# Designing a minibinder against Mini-ribonuclease 3

The target is Mini-ribonuclease 3 from Coprobacillaceae.

Target sequence: MRPELINAGVLAYLGDSVLEVMVRDYLVKESELVKPNDFQKEAIKYVSASFHARFMHDMISEGFFTETEVGIYKRGRNTKGGKNESLEHMHSTGFEAIIGTLYLQKDYERLKIIFDRYKKYVSDK

Starting binder: NKYKKFRKKRKKRFLNDPNIKDDQKKEILKEKEKLLEPFIKELLKEKSGKSKKSKKYEEILLEMLKAWLDEFLDFGKKN

Predicted structure:
């Protein structure tokens, strides 16, 4: 499947799932959390539109993402998802489109780099 | 419950989007199913070894599997 031929909203849908797997695997293996409700509460932070939007804003300004990745982000951000979609959800869709694209390209090395930076970003806040 | 509601809404948007062809929907759902295969294999490997698997790890992965199966089943019903 060629990501450049795929609707950016579809890339974001897949990217949401990829990210959720990565987040939950990370928390099970590396967190001190014990109770299932605590895991769910913590996982939601990493998949929240608010954190996605803030991360994208800060990391773009730092030059962390390539020009190609920024382009994918903009396509995903500009995808209409529904009426009254918040600005934060639009940015989150852009972030998820990057993740979905890299997964389909099998660029697991870049995914790891991005996820490691994102983990630090969420943990530092 | 808020988490389940959020995921249900996102699934509905994807499955009902008229601008996305059914073949592409099938292909993406197949890729989503593949995301869990390595984790299921790892979980079964842990159970067959002498080390006890954390209840928390098993519960979280089963929750994800259940949620994703609902998306797959709803798409099959529609088509």
């Amino acid at each position: 499947m060629r990501p450049e031929l795929i609707n950016a909203g579809v890339l974001a849908y897949l990217g949401d799932s990829v990210l959720e797997v990565m987040v939950r695997d990370y928390l099970v293996k590396e967190s001190e959390l014990v109770k299932p409700n605590d895991f769910q509460k913590e996982a939601i932070k990493y998949v929240s539109a608010s954190f996605h939007a803030r991360f994208m804003h800060d990391m773009i300004s730092e030059g962390f993402f390539t020009e190609t990745e920024v382009g994918i982000y903009k396509r995903g951000r500009n995808t209409k998802g529904g009426k009254n979609e918040s600005l934060e959800h639009m940015h989150s869709t852009g972030f998820e489109a990057i993740i979905g694209t890299l997964y389909l390209q099998k660029d697991y090395e870049r995914l790891k780099i991005i996820f490691d930076r994102y983990k630090k970003y969420v943990s530092d806040k | 419950n808020k988490y389940k509601k959020f995921r249900k809404k996102r699934k509905k948007r994807f499955l009902n989007d008229p601008n996305i062809k059914d073949d592409q929907k099938k292909e993406i759902l197949k890729e989503k199913e593949k995301l869990l295969e390595p984790f299921i294999k790892e979980l079964l490997k842990e159970k067959s070894g002498k080390s006890k698997k954390s209840k928390k790890y098993e519960e979280i992965l089963l929750e994800m599997l259940k949620a994703w199966l609902d998306e797959f089943l709803d798409f099959g019903k529609k088509n």

Every structure and outcome here is a computer prediction, and none has been measured in a laboratory.

## Helix 3 and its neighbours

Candidate 1 makes the edit Ile60Lys in binder helix 3, and predicted affinity rises. Isoleucine lies against the target's Arg24, Val28 and Phe39. Lysine keeps the latter two and adds hydrogen bonds to the target backbone at Val28 and Ser31. Its greasy stem and polar tip probably suit this mixed site, even though binder Glu63 loses its salt bridge to target Arg24. The edit is carried forward.

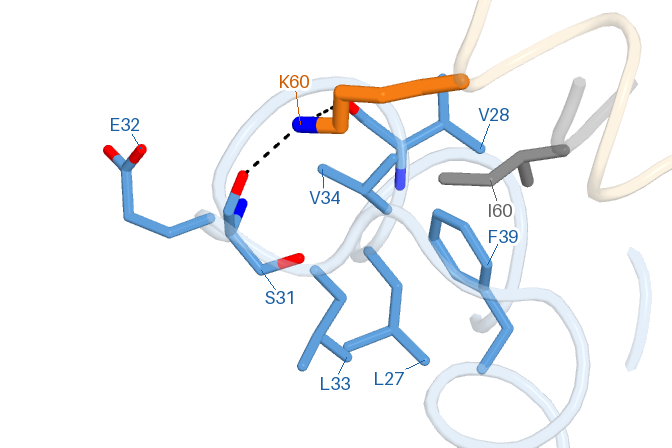
Ile60Lys near target Val28, Ser31 and Phe39, with the old binder laid onto the new pose, the old side chain gray, the new one orange and target residues blue. The close-ups each come from a single predicted structure, whose polar contacts are dashed; the description keeps to bonds found in a majority of the models.

Candidate 2 combines Met64Leu and Ala67Val in helix 3 and ranks about the same. Position 64 trades the target's Arg24, Val28 and Phe39 for Pro36, while position 67 loses its own contact with Pro36. These shuffled nonpolar contacts bring no clear benefit, and neither edit is kept.

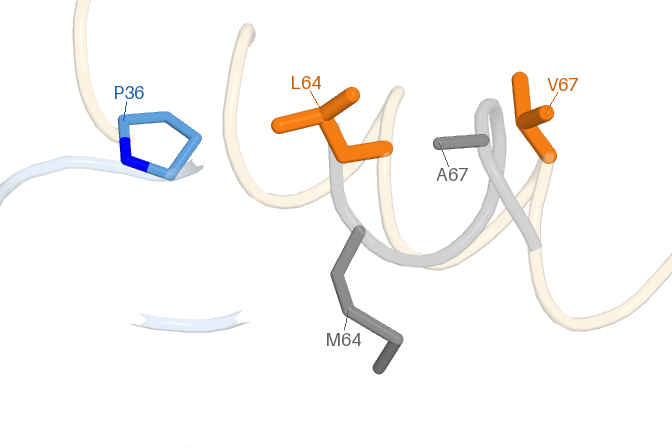
Met64Leu and Ala67Val near target Pro36, with the old binder laid onto the new pose.

Candidate 3, with Glu31Leu in helix 2 and Trp68Met in helix 3, outperforms the best design so far in silico. Glu31 only grazes the target, whereas leucine settles against target Leu14, a natural nonpolar partner. Met68 gives up tryptophan's hydrogen bond to target Glu20 but still covers Glu20, Val21 and Arg24. Either edit could explain the gain, and both are kept.

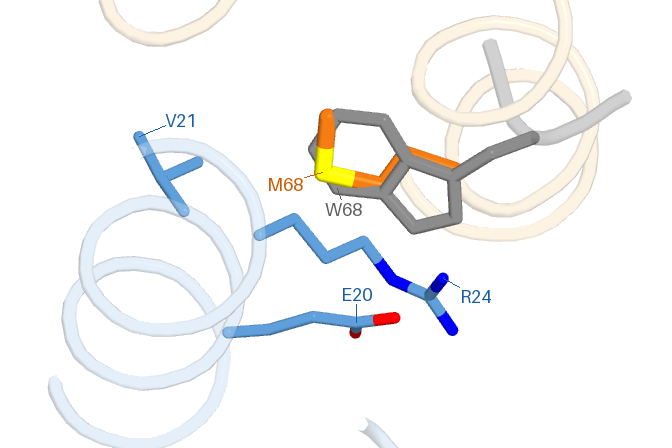
Trp68Met beside target Glu20, Val21 and Arg24.

## Helix 1 and the acidic patch

Candidate 4 brings Phe6Met, Arg7Lys and Phe14Leu to helix 1, and ranks worse. Lys7 preserves the salt bridges to the target's Asp16 and Glu20. However, Met6 loses target His89, and Leu14 keeps target Tyr13 but loses Val10. Removing the aromatic rings is the likelier cost, and the edits are discarded.

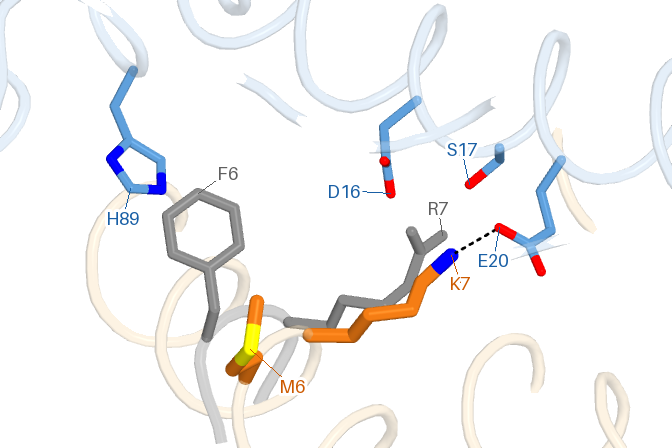
Arg7Lys and Phe6Met near target Asp16, Glu20 and His89.

Candidate 5 carries Arg10Lys, Leu29Phe and Met64Ala, one in each helix, and the set is predicted to be advantageous. Lys10 retains the salt bridges to target Asp16 and Glu96, though it lies less closely against the surface. Phe29 rests on target Tyr13, which leucine hardly reached. Ala64 keeps target Arg24 while giving up Asp25 and Val28. The new aromatic contact may help, but credit cannot be divided. All three edits stay.

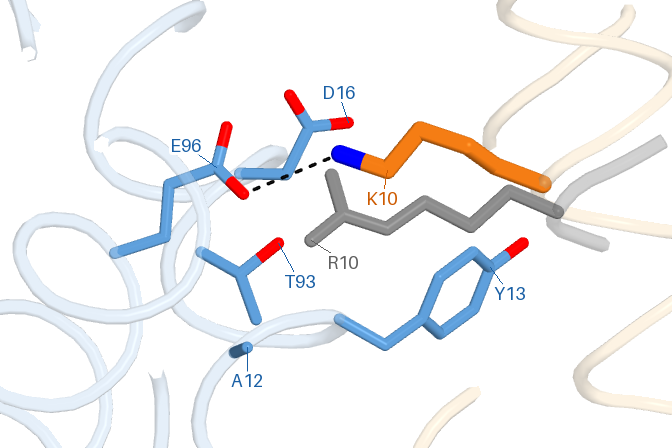
Arg10Lys among target Tyr13, Asp16 and Glu96.

With Arg7Lys in helix 1 and Glu46Val in helix 2, candidate 6 ranks better. In this background Arg7 pairs only with target Glu20, while lysine pairs with Asp16 too. Binder Tyr3 also gains a hydrogen bond to target Arg24. Position 46 has no lasting target contact either way. Better charge pairing is plausible, although Arg7Lys was also in the losing candidate 4 and is never tested alone. This becomes the best design so far.

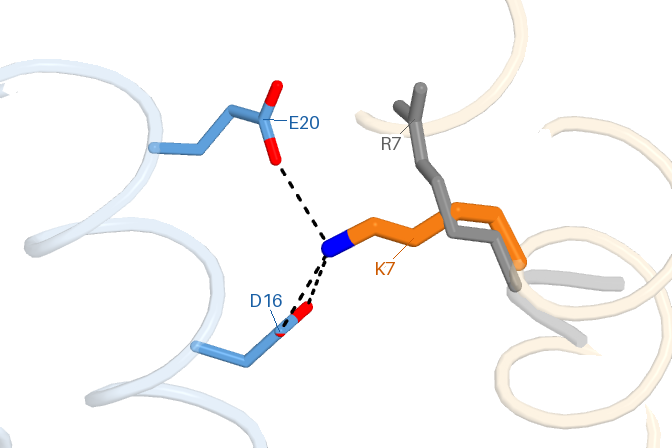
Arg7Lys beside target Asp16 and Glu20.

## Helix 2 and the surface around the target's Ser17

Candidate 7 introduces Ile28Ala and Lys32Ala in helix 2 and Leu62Glu in helix 3, and predicted affinity falls. Ile28 spans the target's Met1, Val10, Tyr13 and Leu14; alanine reaches only Tyr13. Ala32 cannot make lysine's hydrogen bonds to target Tyr13 and Ser17, and position 62 stays out of the interface. The shortened side chains probably leave this surface poorly covered, and the candidate is dropped.

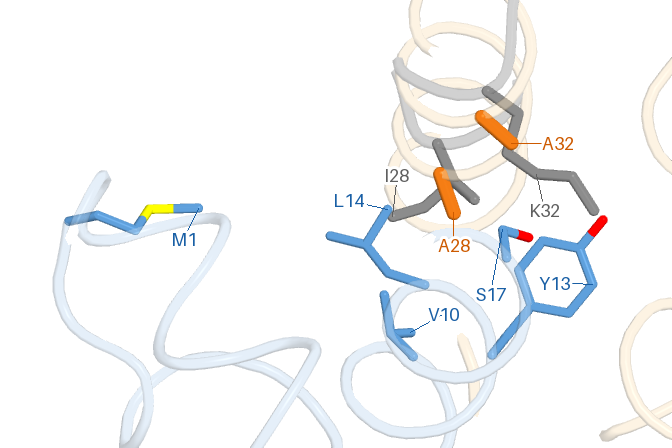
Ile28Ala and Lys32Ala near target Met1, Val10, Tyr13, Leu14 and Ser17.

Candidate 8 pairs Leu36Lys in helix 2 with Phe72Met in helix 3, and is expected to hurt greatly. Phe72 covers the target's Ser17, Glu20 and Val21, while methionine finds no steady partner. Binder Met68 also slips off target Glu20 and Val21. Position 36 makes no stable target contact, so any harm there would be indirect, perhaps through the binder's own fold. Neither edit is kept.

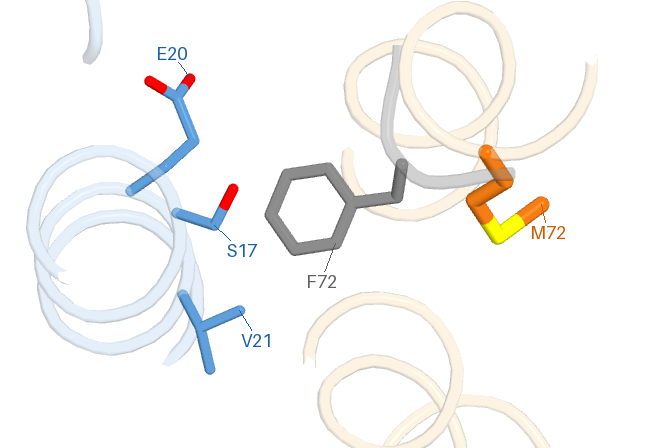
Phe72Met near target Ser17, Glu20 and Val21.

Candidate 9, with Leu35Ala and Leu36Lys, ranks far worse. Leu35 normally nestles among the target's Ser17, Val18, Val21 and Tyr103. The variant cannot be placed reliably on the target, so its contacts are unknown. Alanine may be too small for this site, but Leu36Lys is an equally open suspect. Both are discarded.

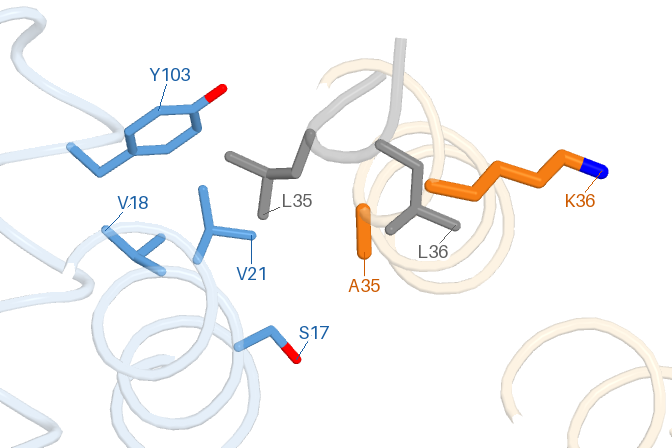
Leu35Ala and Leu36Lys, laid onto the earlier design's pose, with target Ser17, Val18, Val21 and Tyr103.

Lys11His in helix 1 joins Lys32Ala in candidate 10, and predicted affinity falls sharply. His11 gains a hydrogen bond and close contact with target Tyr13, but Ala32 loses both Tyr13 and Ser17. Together with candidate 7, this suggests that Lys32 matters, though neither isolates it. The edits are dropped.

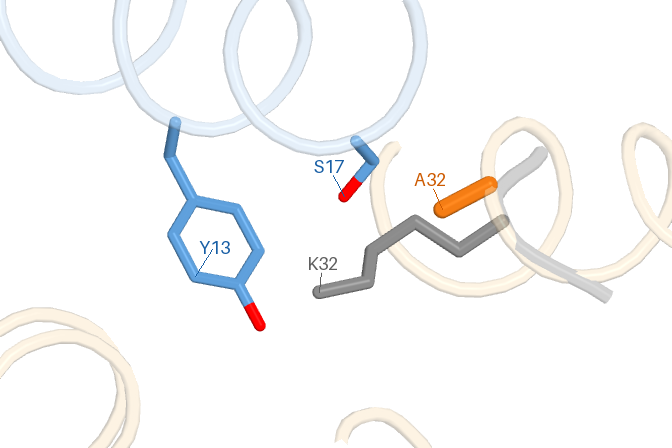
Lys32Ala near target Tyr13 and Ser17.

## Around the target's Tyr13, Val21 and Phe39

Candidate 11 makes only Phe14Met in helix 1 and underperforms in silico. Like leucine before it, methionine keeps target Tyr13 but loses Val10. Binder Glu71 also loses its hydrogen bond to target Tyr13. This isolated edit suggests that a broad ring spans the site better than a flexible chain, and Phe14 stays.

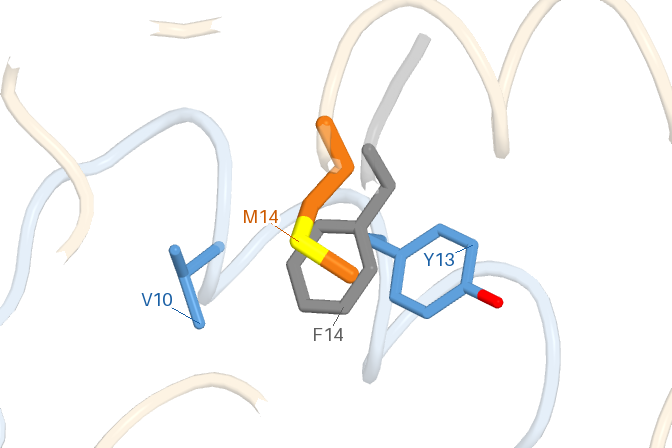
Phe14Met beside target Val10 and Tyr13.

Candidate 12 combines Leu35Ile in helix 2 with Glu59Lys and Lys60Glu in helix 3, and is predicted to be severely damaging. No dependable binding arrangement emerges. Glutamate cannot donate Lys60's hydrogen bond to the backbone of target Ser31, and isoleucine's branching may fit the Leu35 site poorly. Glu59 had only brushed target Pro36. The cause remains unresolved, and nothing is kept.

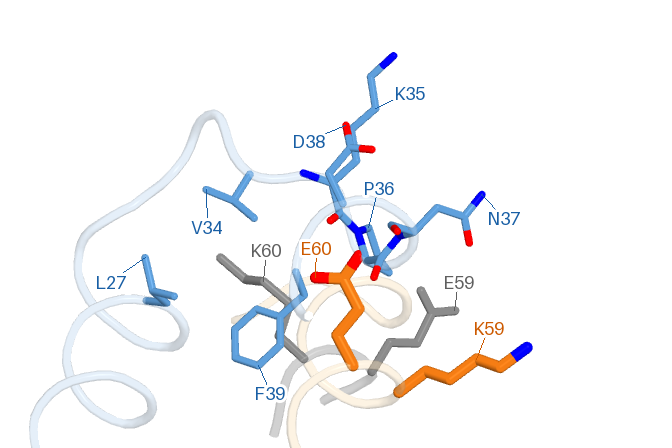
Lys60Glu and Glu59Lys, laid onto the earlier design's pose, near target Val34, Pro36 and Phe39.

Candidate 13, carrying Leu36Lys and the helix 3 edit Glu71Asp, ranks much worse and is set aside. The shorter aspartate loses the hydrogen bond to target Tyr13 yet remains near the like charge of target Asp16. Lys36 again makes no steady target contact. Every candidate containing it fares badly, but always alongside another edit.

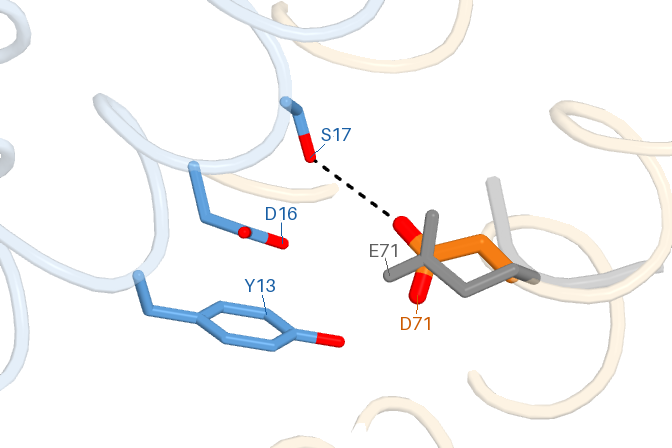
Glu71Asp near target Tyr13, Asp16 and Ser17.

For candidate 14, with Leu35Lys and Ala67Glu, predicted affinity falls steeply. Lys35 leaves the target's Ser17, Val18 and Val21 and only skims Tyr103. Glu67 loses alanine's faint contact with target Arg24 and Gln40, and the binder shifts position. A charge probably suits the largely nonpolar site at 35 badly. Both edits are rejected.

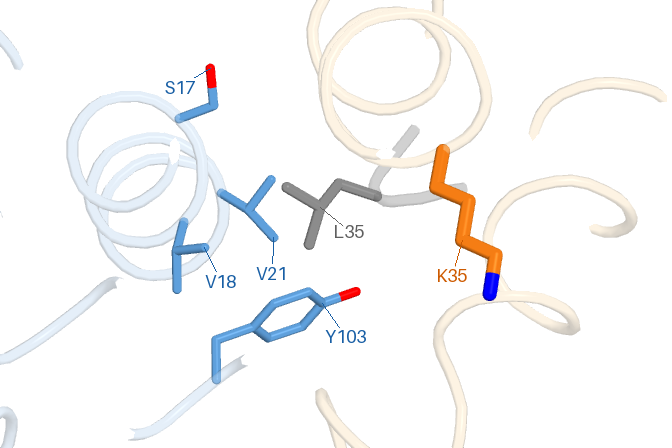
Leu35Lys near target Ser17, Val18, Val21 and Tyr103.

## Charged and nonpolar positions in helices 1 and 2

Candidate 15 applies Lys7Ala and Lys10Glu, and underperforms by a wide margin in silico. The original lysines pair with the target's Asp16, Glu20 and Glu96, whereas the variant has no trustworthy pose. Removing one positive charge and reversing the other likely turns attraction into repulsion. The lysines stay.

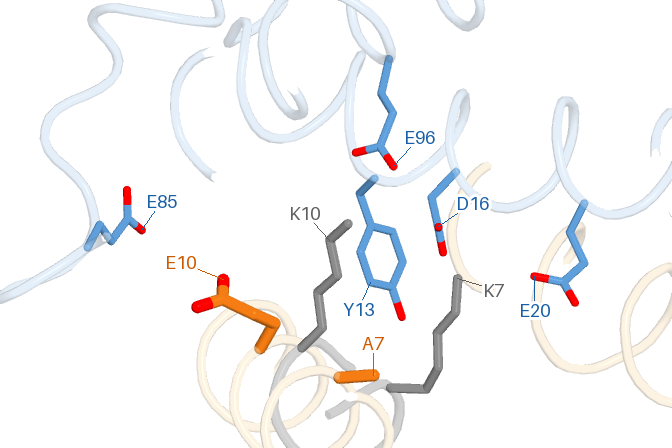
Lys10Glu and Lys7Ala, laid onto the earlier design's pose, near target Asp16, Glu20 and Glu96.

Leu43Ala in helix 2, candidate 16, is predicted to be tolerated, with essentially no change. Neither side chain holds a target contact, which fits that result. The best design so far is retained.

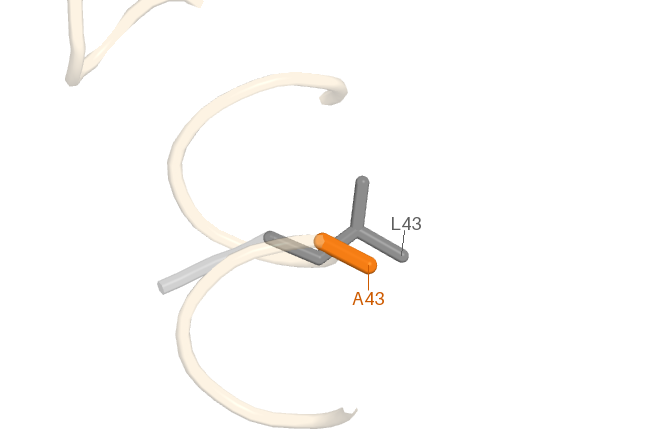
Leu43Ala, with no target residue close enough to be drawn.

Candidate 17 couples Phe14Gln with Glu27Ile in helix 2, and ranks far worse. Gln14 keeps target Tyr13 and forms hydrogen bonds to target Glu96 and the Ala12 backbone, but loses Val10. Position 27 touches target Met1 before and after. The polar bonds apparently do not replace the ring, although Glu27Ile may contribute. Neither edit is adopted.

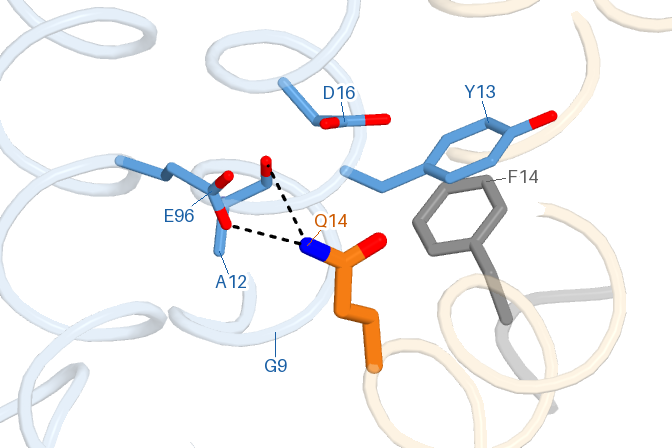
Phe14Gln near target Ala12, Tyr13 and Glu96, with the old binder laid onto the new pose.

## The whole interface

The best design overall is candidate 6, carrying Arg7Lys, Arg10Lys, Leu29Phe, Glu31Leu, Glu46Val, Ile60Lys, Met64Ala and Trp68Met. It ranks far better than the start, and its interface is predicted with confidence.

Final binder: NKYKKFKKKKKKRFLNDPNIKDDQKKEIFKLKEKLLEPFIKELLKVKSGKSKKSKKYEEKLLEALKAMLDEFLDFGKKN

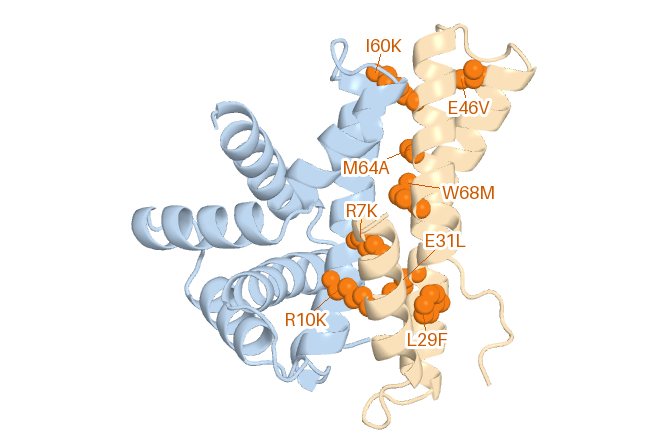
The final complex, with the target pale blue, the binder pale orange and side chains that differ from the start as orange spheres.

The predictions favor positive charges at binder positions 7 and 10, facing the target's Asp16, Glu20 and Glu96. They also favor broad nonpolar coverage: binder Phe14, Ile28, Phe29 and Leu31 over the patch formed by target Val10, Tyr13 and Leu14, and binder Leu35, Met68 and Phe72 around target Val21. Long polar side chains complete the interface, with binder Lys32 reaching target Tyr13 and Ser17, Glu71 reaching Tyr13, and Lys60 reaching the Ser31 backbone. Positions 60 and 14 have the firmest evidence, since each was edited alone.

The predictions argue against negative charge at binder positions 10 and 60, removing the rings at 14 and 72, shortening 28, 32 or 71, and replacing Leu35. Lysine at 36 is also suspect, despite making no steady contact with the target. Small side chains appear acceptable at 43 and 64.